The chemical problem at this site is to cover a small hydrophobic patch bordered by lysines and arginines, whose long side chains offer greasy stems but end in positive charges. The target is 30S ribosomal protein S4 from a DPANN archaeon, and the binder is an 84-residue helical minibinder.

Target sequence: MKRQHKQYSKPKRPFDKPRIDEEAKVKEEFGLKNKKEIWRAESQIKVIRERAKKLIPASPEDQKALFNRLKKAGFDVDSIADVLSLNKNDYLNRRLQTIIFRKKLASTPKGARQLITHKKVLVNGNVVNSPSYLVPLELENQISLKKGKPVEVKKEIKQAPEAN

Starting binder: GREELMEVLIEAVRLISEYIKDPYAQPFIELVKAQKGKEALKVVIAYYEMVKDDHGIDDKEIRKRLKELLKKAKKLVEEEEKNQ

Co-folded model of the target and the binder:
Amino acid sequence: MKRQHKQYSKPKRPFDKPRIDEEAKVKEEFGLKNKKEIWRAESQIKVIRERAKKLIPASPEDQKALFNRLKKAGFDVDSIADVLSLNKNDYLNRRLQTIIFRKKLASTPKGARQLITHKKVLVNGNVVNSPSYLVPLELENQISLKKGKPVEVKKEIKQAPEAN
Amino acid sequence: GREELMEVLIEAVRLISEYIKDPYAQPFIELVKAQKGKEALKVVIAYYEMVKDDHGIDDKEIRKRLKELLKKAKKLVEEEEKNQ
Repeated sequence: MKRQHKQYSKPKRPFDKPRIDEEAKVKEEFGLKNKKEIWRAESQIKVIRERAKKLIPASPEDQKALFNRLKKAGFDVDSIADVLSLNKNDYLNRRLQTIIFRKKLASTPKGARQLITHKKVLVNGNVVNSPSYLVPLELENQISLKKGKPVEVKKEIKQAPEAN
Repeated sequence: GREELMEVLIEAVRLISEYIKDPYAQPFIELVKAQKGKEALKVVIAYYEMVKDDHGIDDKEIRKRLKELLKKAKKLVEEEEKNQ
């Protein structure tokens, strides 16, 4: 029997309407499969922020090592305050799905997810089929689509008429 | 002024850190003191949001006081920026 180890913490207040409403908006905005993807991002940011907090009394070298690792992961941080200010949206922005959408290789976040799961996306020449793949900063400009027309291109003709 | 802003921010940090019994309270206070007004406010807001996300702040009196302190700090920063 395969046991699932959760990479996330459930919300402390499961019946919190403002949080539930925000989660629905984030899920739609980022084209996520379910709310677990949000909770995973929250958990990962929580770990990062706790590490930064524990490094406040540490040497400047240890602090700089954290900042450099986060910069390589694509987070623009130069101080403990910058790291503490990171949130779940910053984490979700590093997902391959989100980067494909922002680079306009897909017209919607769900379209980006579809391209990835159908193995249409290359990162540094290698197929990556996980929408949740966290793209390192150095590889961000090495993202391309396999030869062939993107599924989203032919939809431009079917979109709403241009307004004058 | 600057002394009033720092007093407000340190009070907010103490209130948060006492609520969660944060063993890093004093290092955090020293970090805040090392910052300029706007940057010190950013540090305290980041700490507040982190604690809200990670622990929750369910005590109504603490929430009310923290909101008052942060609102006051924001106004003091705005006043400081206008005078420059």

All structures and binding outcomes here were computed, not measured. Each trial applied one or more swaps to the best design so far, which I call the template. Target residues are always marked as such; the rest are the binder's.

Trial 1 was Y47M, in helix 3, and in predicted binding it was a step backward from the template. Neither side chain made a lasting target contact, but Y24 lost its packing on target K54, and M50 on target K53. The tyrosine may have supported the binding face indirectly.

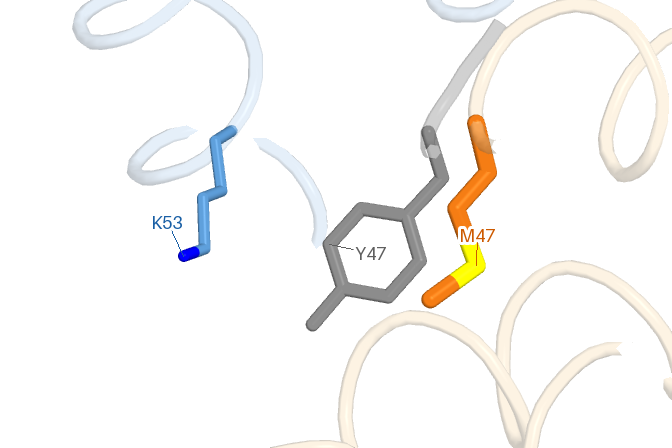
Y47M with target K53, showing the old side chain in gray, the new one in orange and the target in blue. The close-ups each come from a single predicted structure, whose polar contacts are dashed; the discussion ignores those that don't recur across predictions.

With D22L in trial 2, predicted affinity fell sharply. This loop aspartate had formed a salt bridge with target K53, and the variant had no reliable bound position. Leucine is similar in size but uncharged, so the lost ion pair is a likely cause.

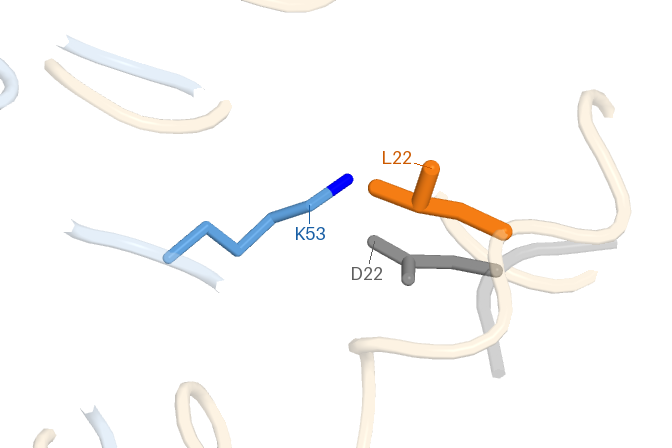
D22L laid onto the template's pose, beside target K53.

Trial 3 combined K42D, M50W and D53Q in helix 3, and was modelled to bind far less tightly. K42 had grazed target S85, M50 had rested on target R49 and K53, and D53 had paired with target R49. No convincing complex emerged. Tryptophan's bulk and the lost salt bridge are both suspects.

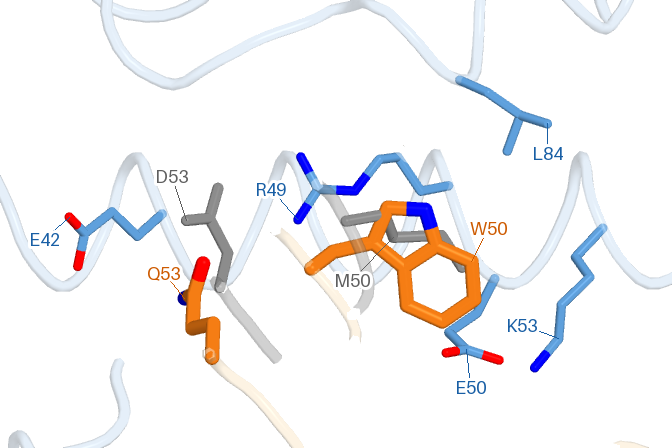
M50W and D53Q with target R49, E50, K53 and L84.

Trial 4, D54W, was a large step backward in predicted binding. From helix 3, D54 had formed a salt bridge with target R49, leaned on target K46 and made a backbone hydrogen bond with target K12. The variant could not be placed with confidence. An acid apparently suited this spot better than a large ring, despite the like charge of target E50 nearby.

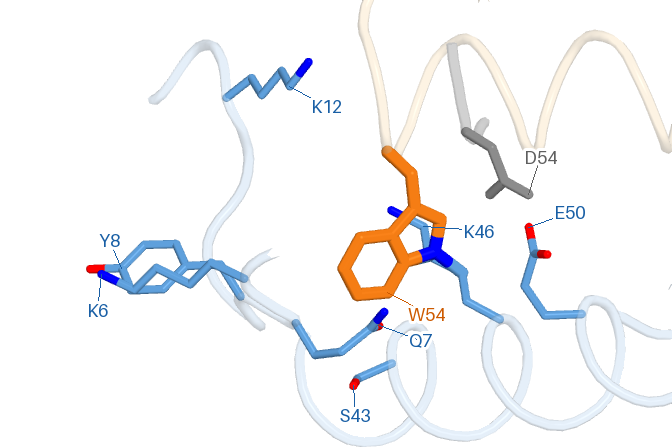
D54W among target residues including K12, S43, K46 and E50.

For V13I, A46G and M50Y in trial 5, computed affinity dropped steeply, leaving no dependable pose. V13 had made no regular target contact, A46 had sat against target L84 and S85, and M50 against target R49 and K53. Glycine removes a packing methyl and can loosen a helix, but the trial did not isolate it.

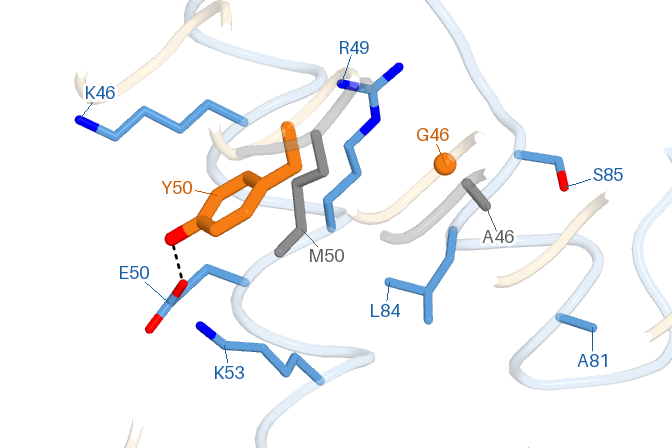
M50Y and A46G with target R49, K53, L84 and S85.

Trial 6 made Y24I, P27M, F28Y and D58N, giving a complex predicted to be much weaker. Y24 had covered target K53 and K54, P27 had touched target I56, F28 had spanned target K53, I56 and L84, and D58 had paired with target R13. No clear pose survived, perhaps because a hydroxyl at 28 or the reshaped neighbors fitted the hydrophobic patch poorly.

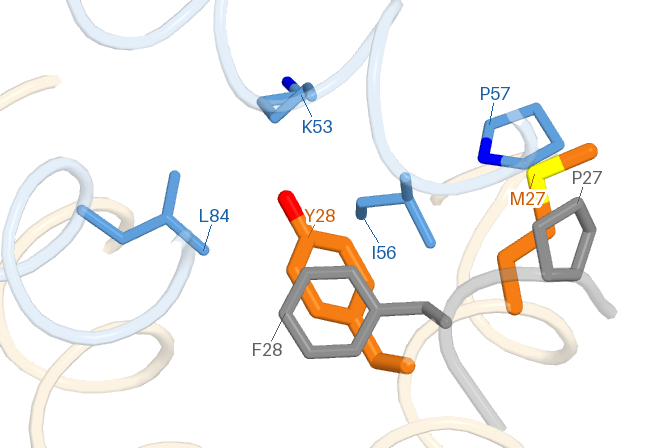
F28Y and P27M with target K53, I56, P57 and L84.

In trial 7, Y24W, F28L, L31V and Y47F were a major setback for modelled binding. L31 had lain against target I56 and I80, alongside F28 in helix 2. Shrinking both could have left the patch underfilled, though the uncertain pose and two other swaps prevent a firm explanation.

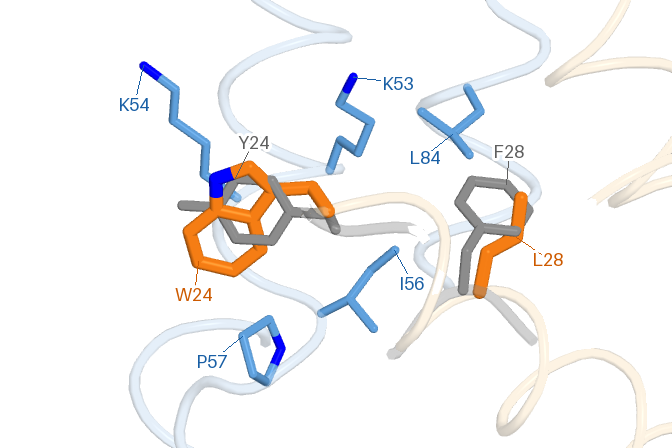
Y24W and F28L laid onto the template's pose, with target K53, K54, I56 and L84.

With A34S, K36P, M50Y and K71E in trial 8, predicted affinity rose, and this variant became the template. Y50 kept methionine's packing on target R49 and K53, reached target L84, and hydrogen-bonded to target E50 and K53. Tyrosine plausibly suits this spot because its ring covers nonpolar stems while its hydroxyl meets charged tips. The other three swaps made no steady contacts but may have contributed. The result also suggests that the loss in trial 5 involved tyrosine's companion swaps.

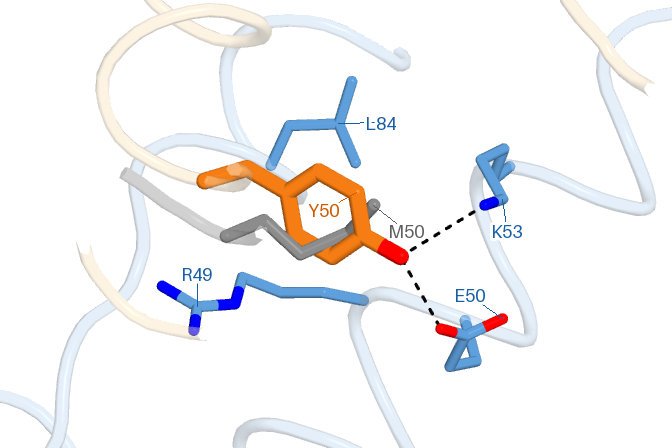
M50Y with target R49, E50, K53 and L84.

The trial 9 variant, with Y24K, A46L, Y50T and D53L, was predicted to bind far less tightly than the template. It removed two rings from target K53 and an acid from target R49, and enlarged an alanine facing target A81 and L84. No credible pose remained, and any of these changes could have been responsible.

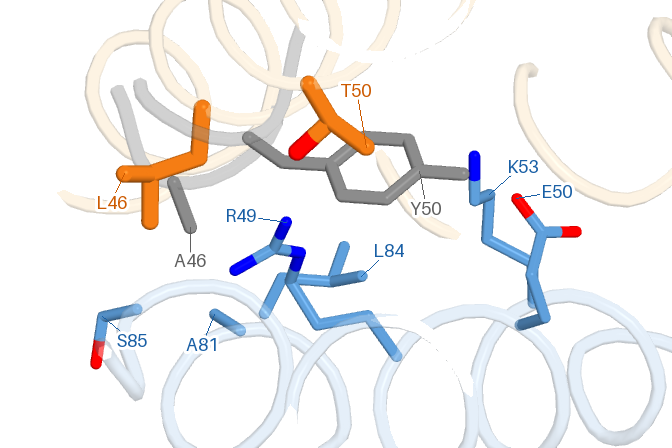
Y50T and A46L with target R49, K53, A81 and L84.

Trial 10 brought P27A, L31Y and D54N, a big step down in computed binding. P27 and L31 had shared target I56, and D54 had paired with target R49. The new placement was uncertain. Asparagine keeps roughly aspartate's shape without its charge, so the loss fits a need for an acid, although crowding by Y31 could also explain it.

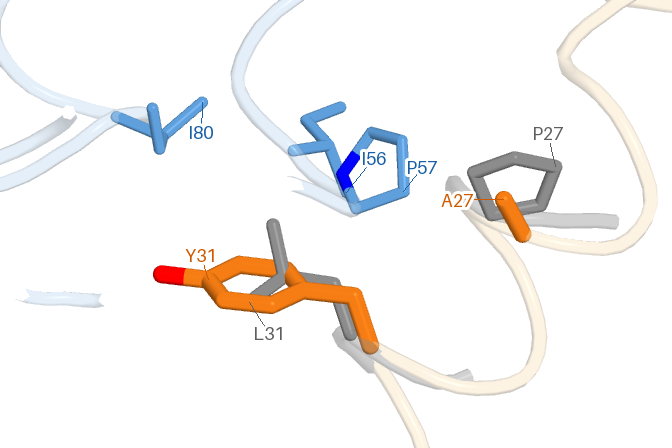
L31Y and P27A laid onto the template's pose, with target I56, P57 and I80.

For I20V, Y50M, D53E and V77I in trial 11, expected affinity fell. E53 preserved the salt bridge with target R49, and positions 20 and 77 stayed off the interface. Methionine gave up the packing on target L84 and the hydrogen bonds to target E50 and K53, the most visible candidate for the decline.

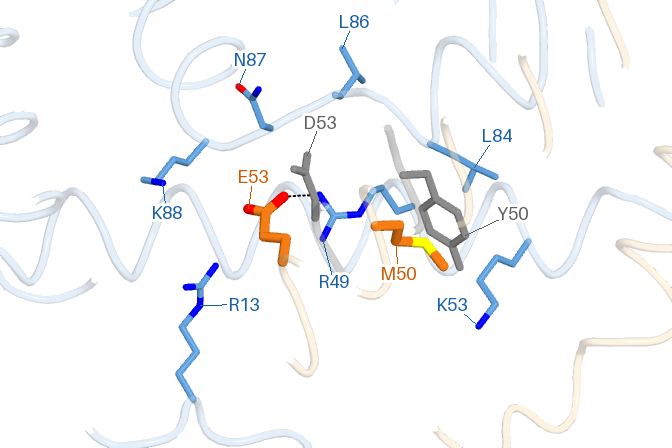
Y50M and D53E with target R49, K53, L84 and N87.

Trial 12 made A25E alone, and the complex was predicted to bind more tightly, so it became the template. Neither residue at this helix 2 position held a target contact, so contacts do not explain the gain. Longer-range attraction to the basic surface is one possibility.

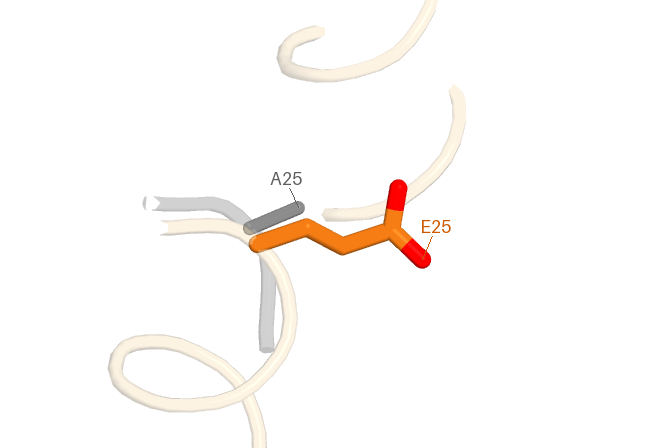
A25E, with no target residue close enough to draw.

Trial 13, with K42L, V43N, D54A and D58E, set predicted binding back a long way. In this template K42 packed on target A81 and paired with target D82, D54 still paired with target R49, and V43 and D58 made only glancing contacts. Removing both ion pairs may explain why no settled pose appeared.

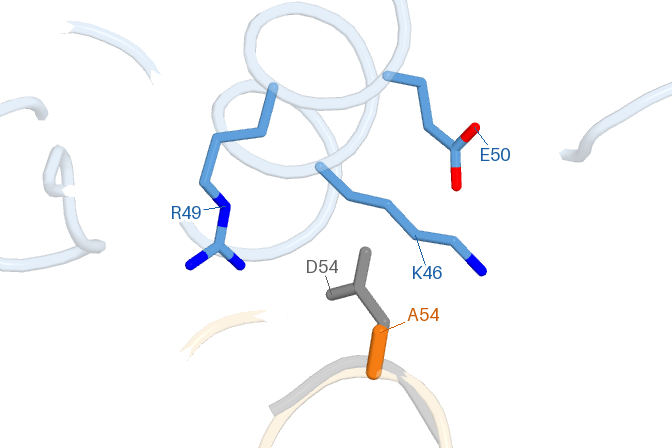
D54A laid onto the template's pose, with target K46, R49 and E50.

With I20V, E25A, F28I and Y50M in trial 14, modelled affinity plunged and the binder shifted. I28 only brushed target K53 and I56, losing phenylalanine's reach to target L84, and M50 retained only target R49. D22, Y24 and L31 also lost packing, while V43 picked up target I80. The two rings may hold the binder in register, though this trial also undid the helpful A25E.

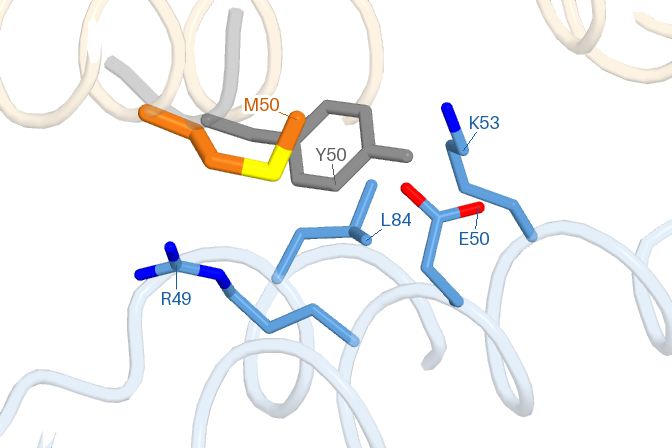
Y50M with target R49, E50, K53 and L84.

Trial 15 combined A12M, D22K, Y50M and D53E, and its complex was computed to be far looser. K22 lost aspartate's contact with target K53, as like charges might, and M50 again lacked tyrosine's hydrogen bonds. Y24 left target K54 and gained a hydrogen bond to target E50. E53 kept its salt bridge, while position 12 stayed out of contact.

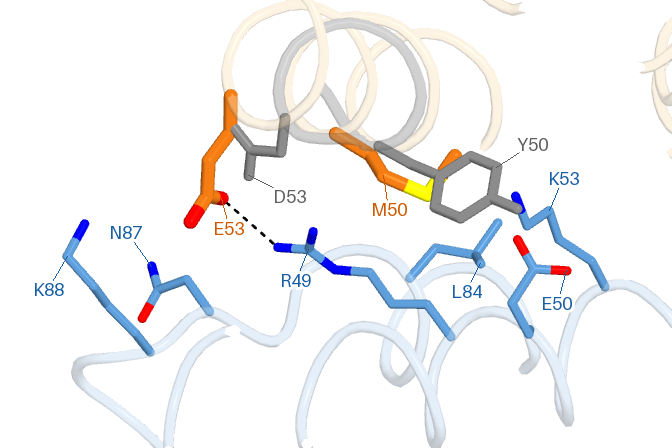
Y50M and D53E with target R49, E50, K53 and L84.

Trial 16, R2Y, was neither a clear gain nor a clear loss in predicted binding, and was not carried forward. Neither side chain at this helix 1 position engaged the target, which fits the indifference.

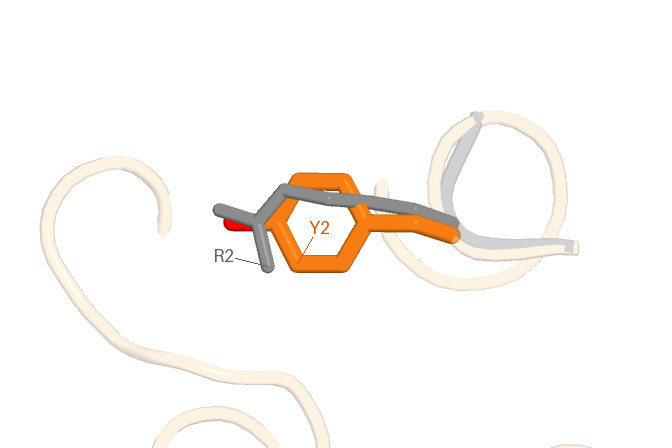
R2Y with the old binder laid onto the new pose and no target residue close enough to draw.

For D22Q, F28N, A46E and Y50W in trial 17, predicted affinity fell heavily, with no trustworthy pose. The swaps neutralized the acid paired with target K53, put polar groups where F28 and A46 had met target I56, A81 and L84, and enlarged the ring at 50. Burying polar groups on a hydrophobic patch is costly, but that is only one possible cause.

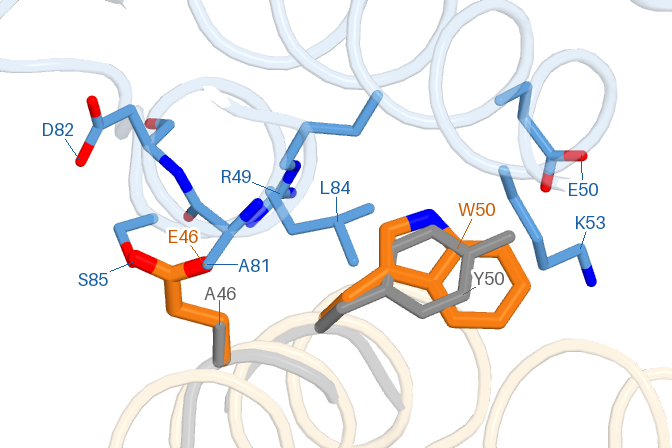
Y50W and A46E laid onto the template's pose, with target R49, K53, A81 and L84.

Trial 18 made S17A, E49K and D54E, and the variant was predicted to bind more tightly, becoming the template. E54 kept the salt bridge with target R49 and added one with target K46, plausibly through its longer reach. The backbone hydrogen bond with target K12 disappeared, as did Y50's hydrogen bond to target K53. Binder positions 17 and 49 made no steady contacts, though indirect contributions cannot be excluded.

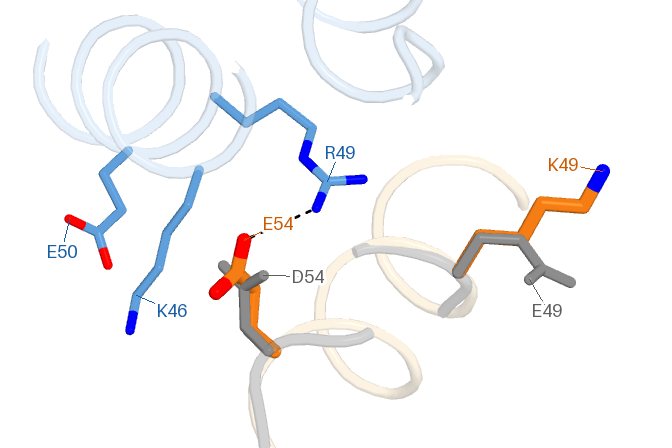
Binder swaps D54E and E49K with target K46, R49 and E50.

That variant was the best overall, with predicted binding far better than the start. It carried S17A, A25E, A34S, K36P, E49K, M50Y, D54E and K71E.

Final binder: GREELMEVLIEAVRLIAEYIKDPYEQPFIELVKSQPGKEALKVVIAYYKYVKDEHGIDDKEIRKRLKELLEKAKKLVEEEEKNQ

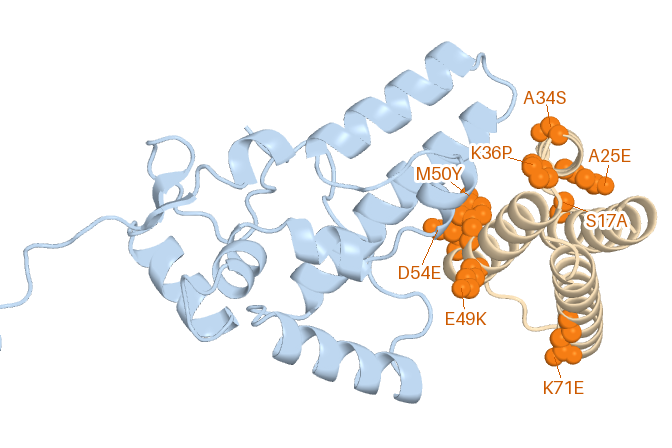
The final complex, with the target in pale blue, the binder in pale orange and side chains changed from the start as orange spheres.

For this target, the predictions favor a closely fitted hydrophobic center with acids at its edges. In the center, P27, F28 and L31 cover target I56, I80 and L84, with a small alanine at 46 against target A81. Tyrosines at 24 and 50 lie along the stems of the target's basic residues, and Y50 also reaches target L84. At the edges, D22 pairs with target K53, an acid at 53 with target R49, and E54 with target K46 and R49. Glutamate at 25 and tyrosine at 47 are favored even without steady contact.

The clearest thing to avoid is a hydrophobic replacement for the acid at 22 or 54. On the weaker evidence of combined swaps, the predictions also disfavor neutralizing 53, shrinking F28 or making it polar, resizing 31 or 46, and replacing the tyrosine at 50.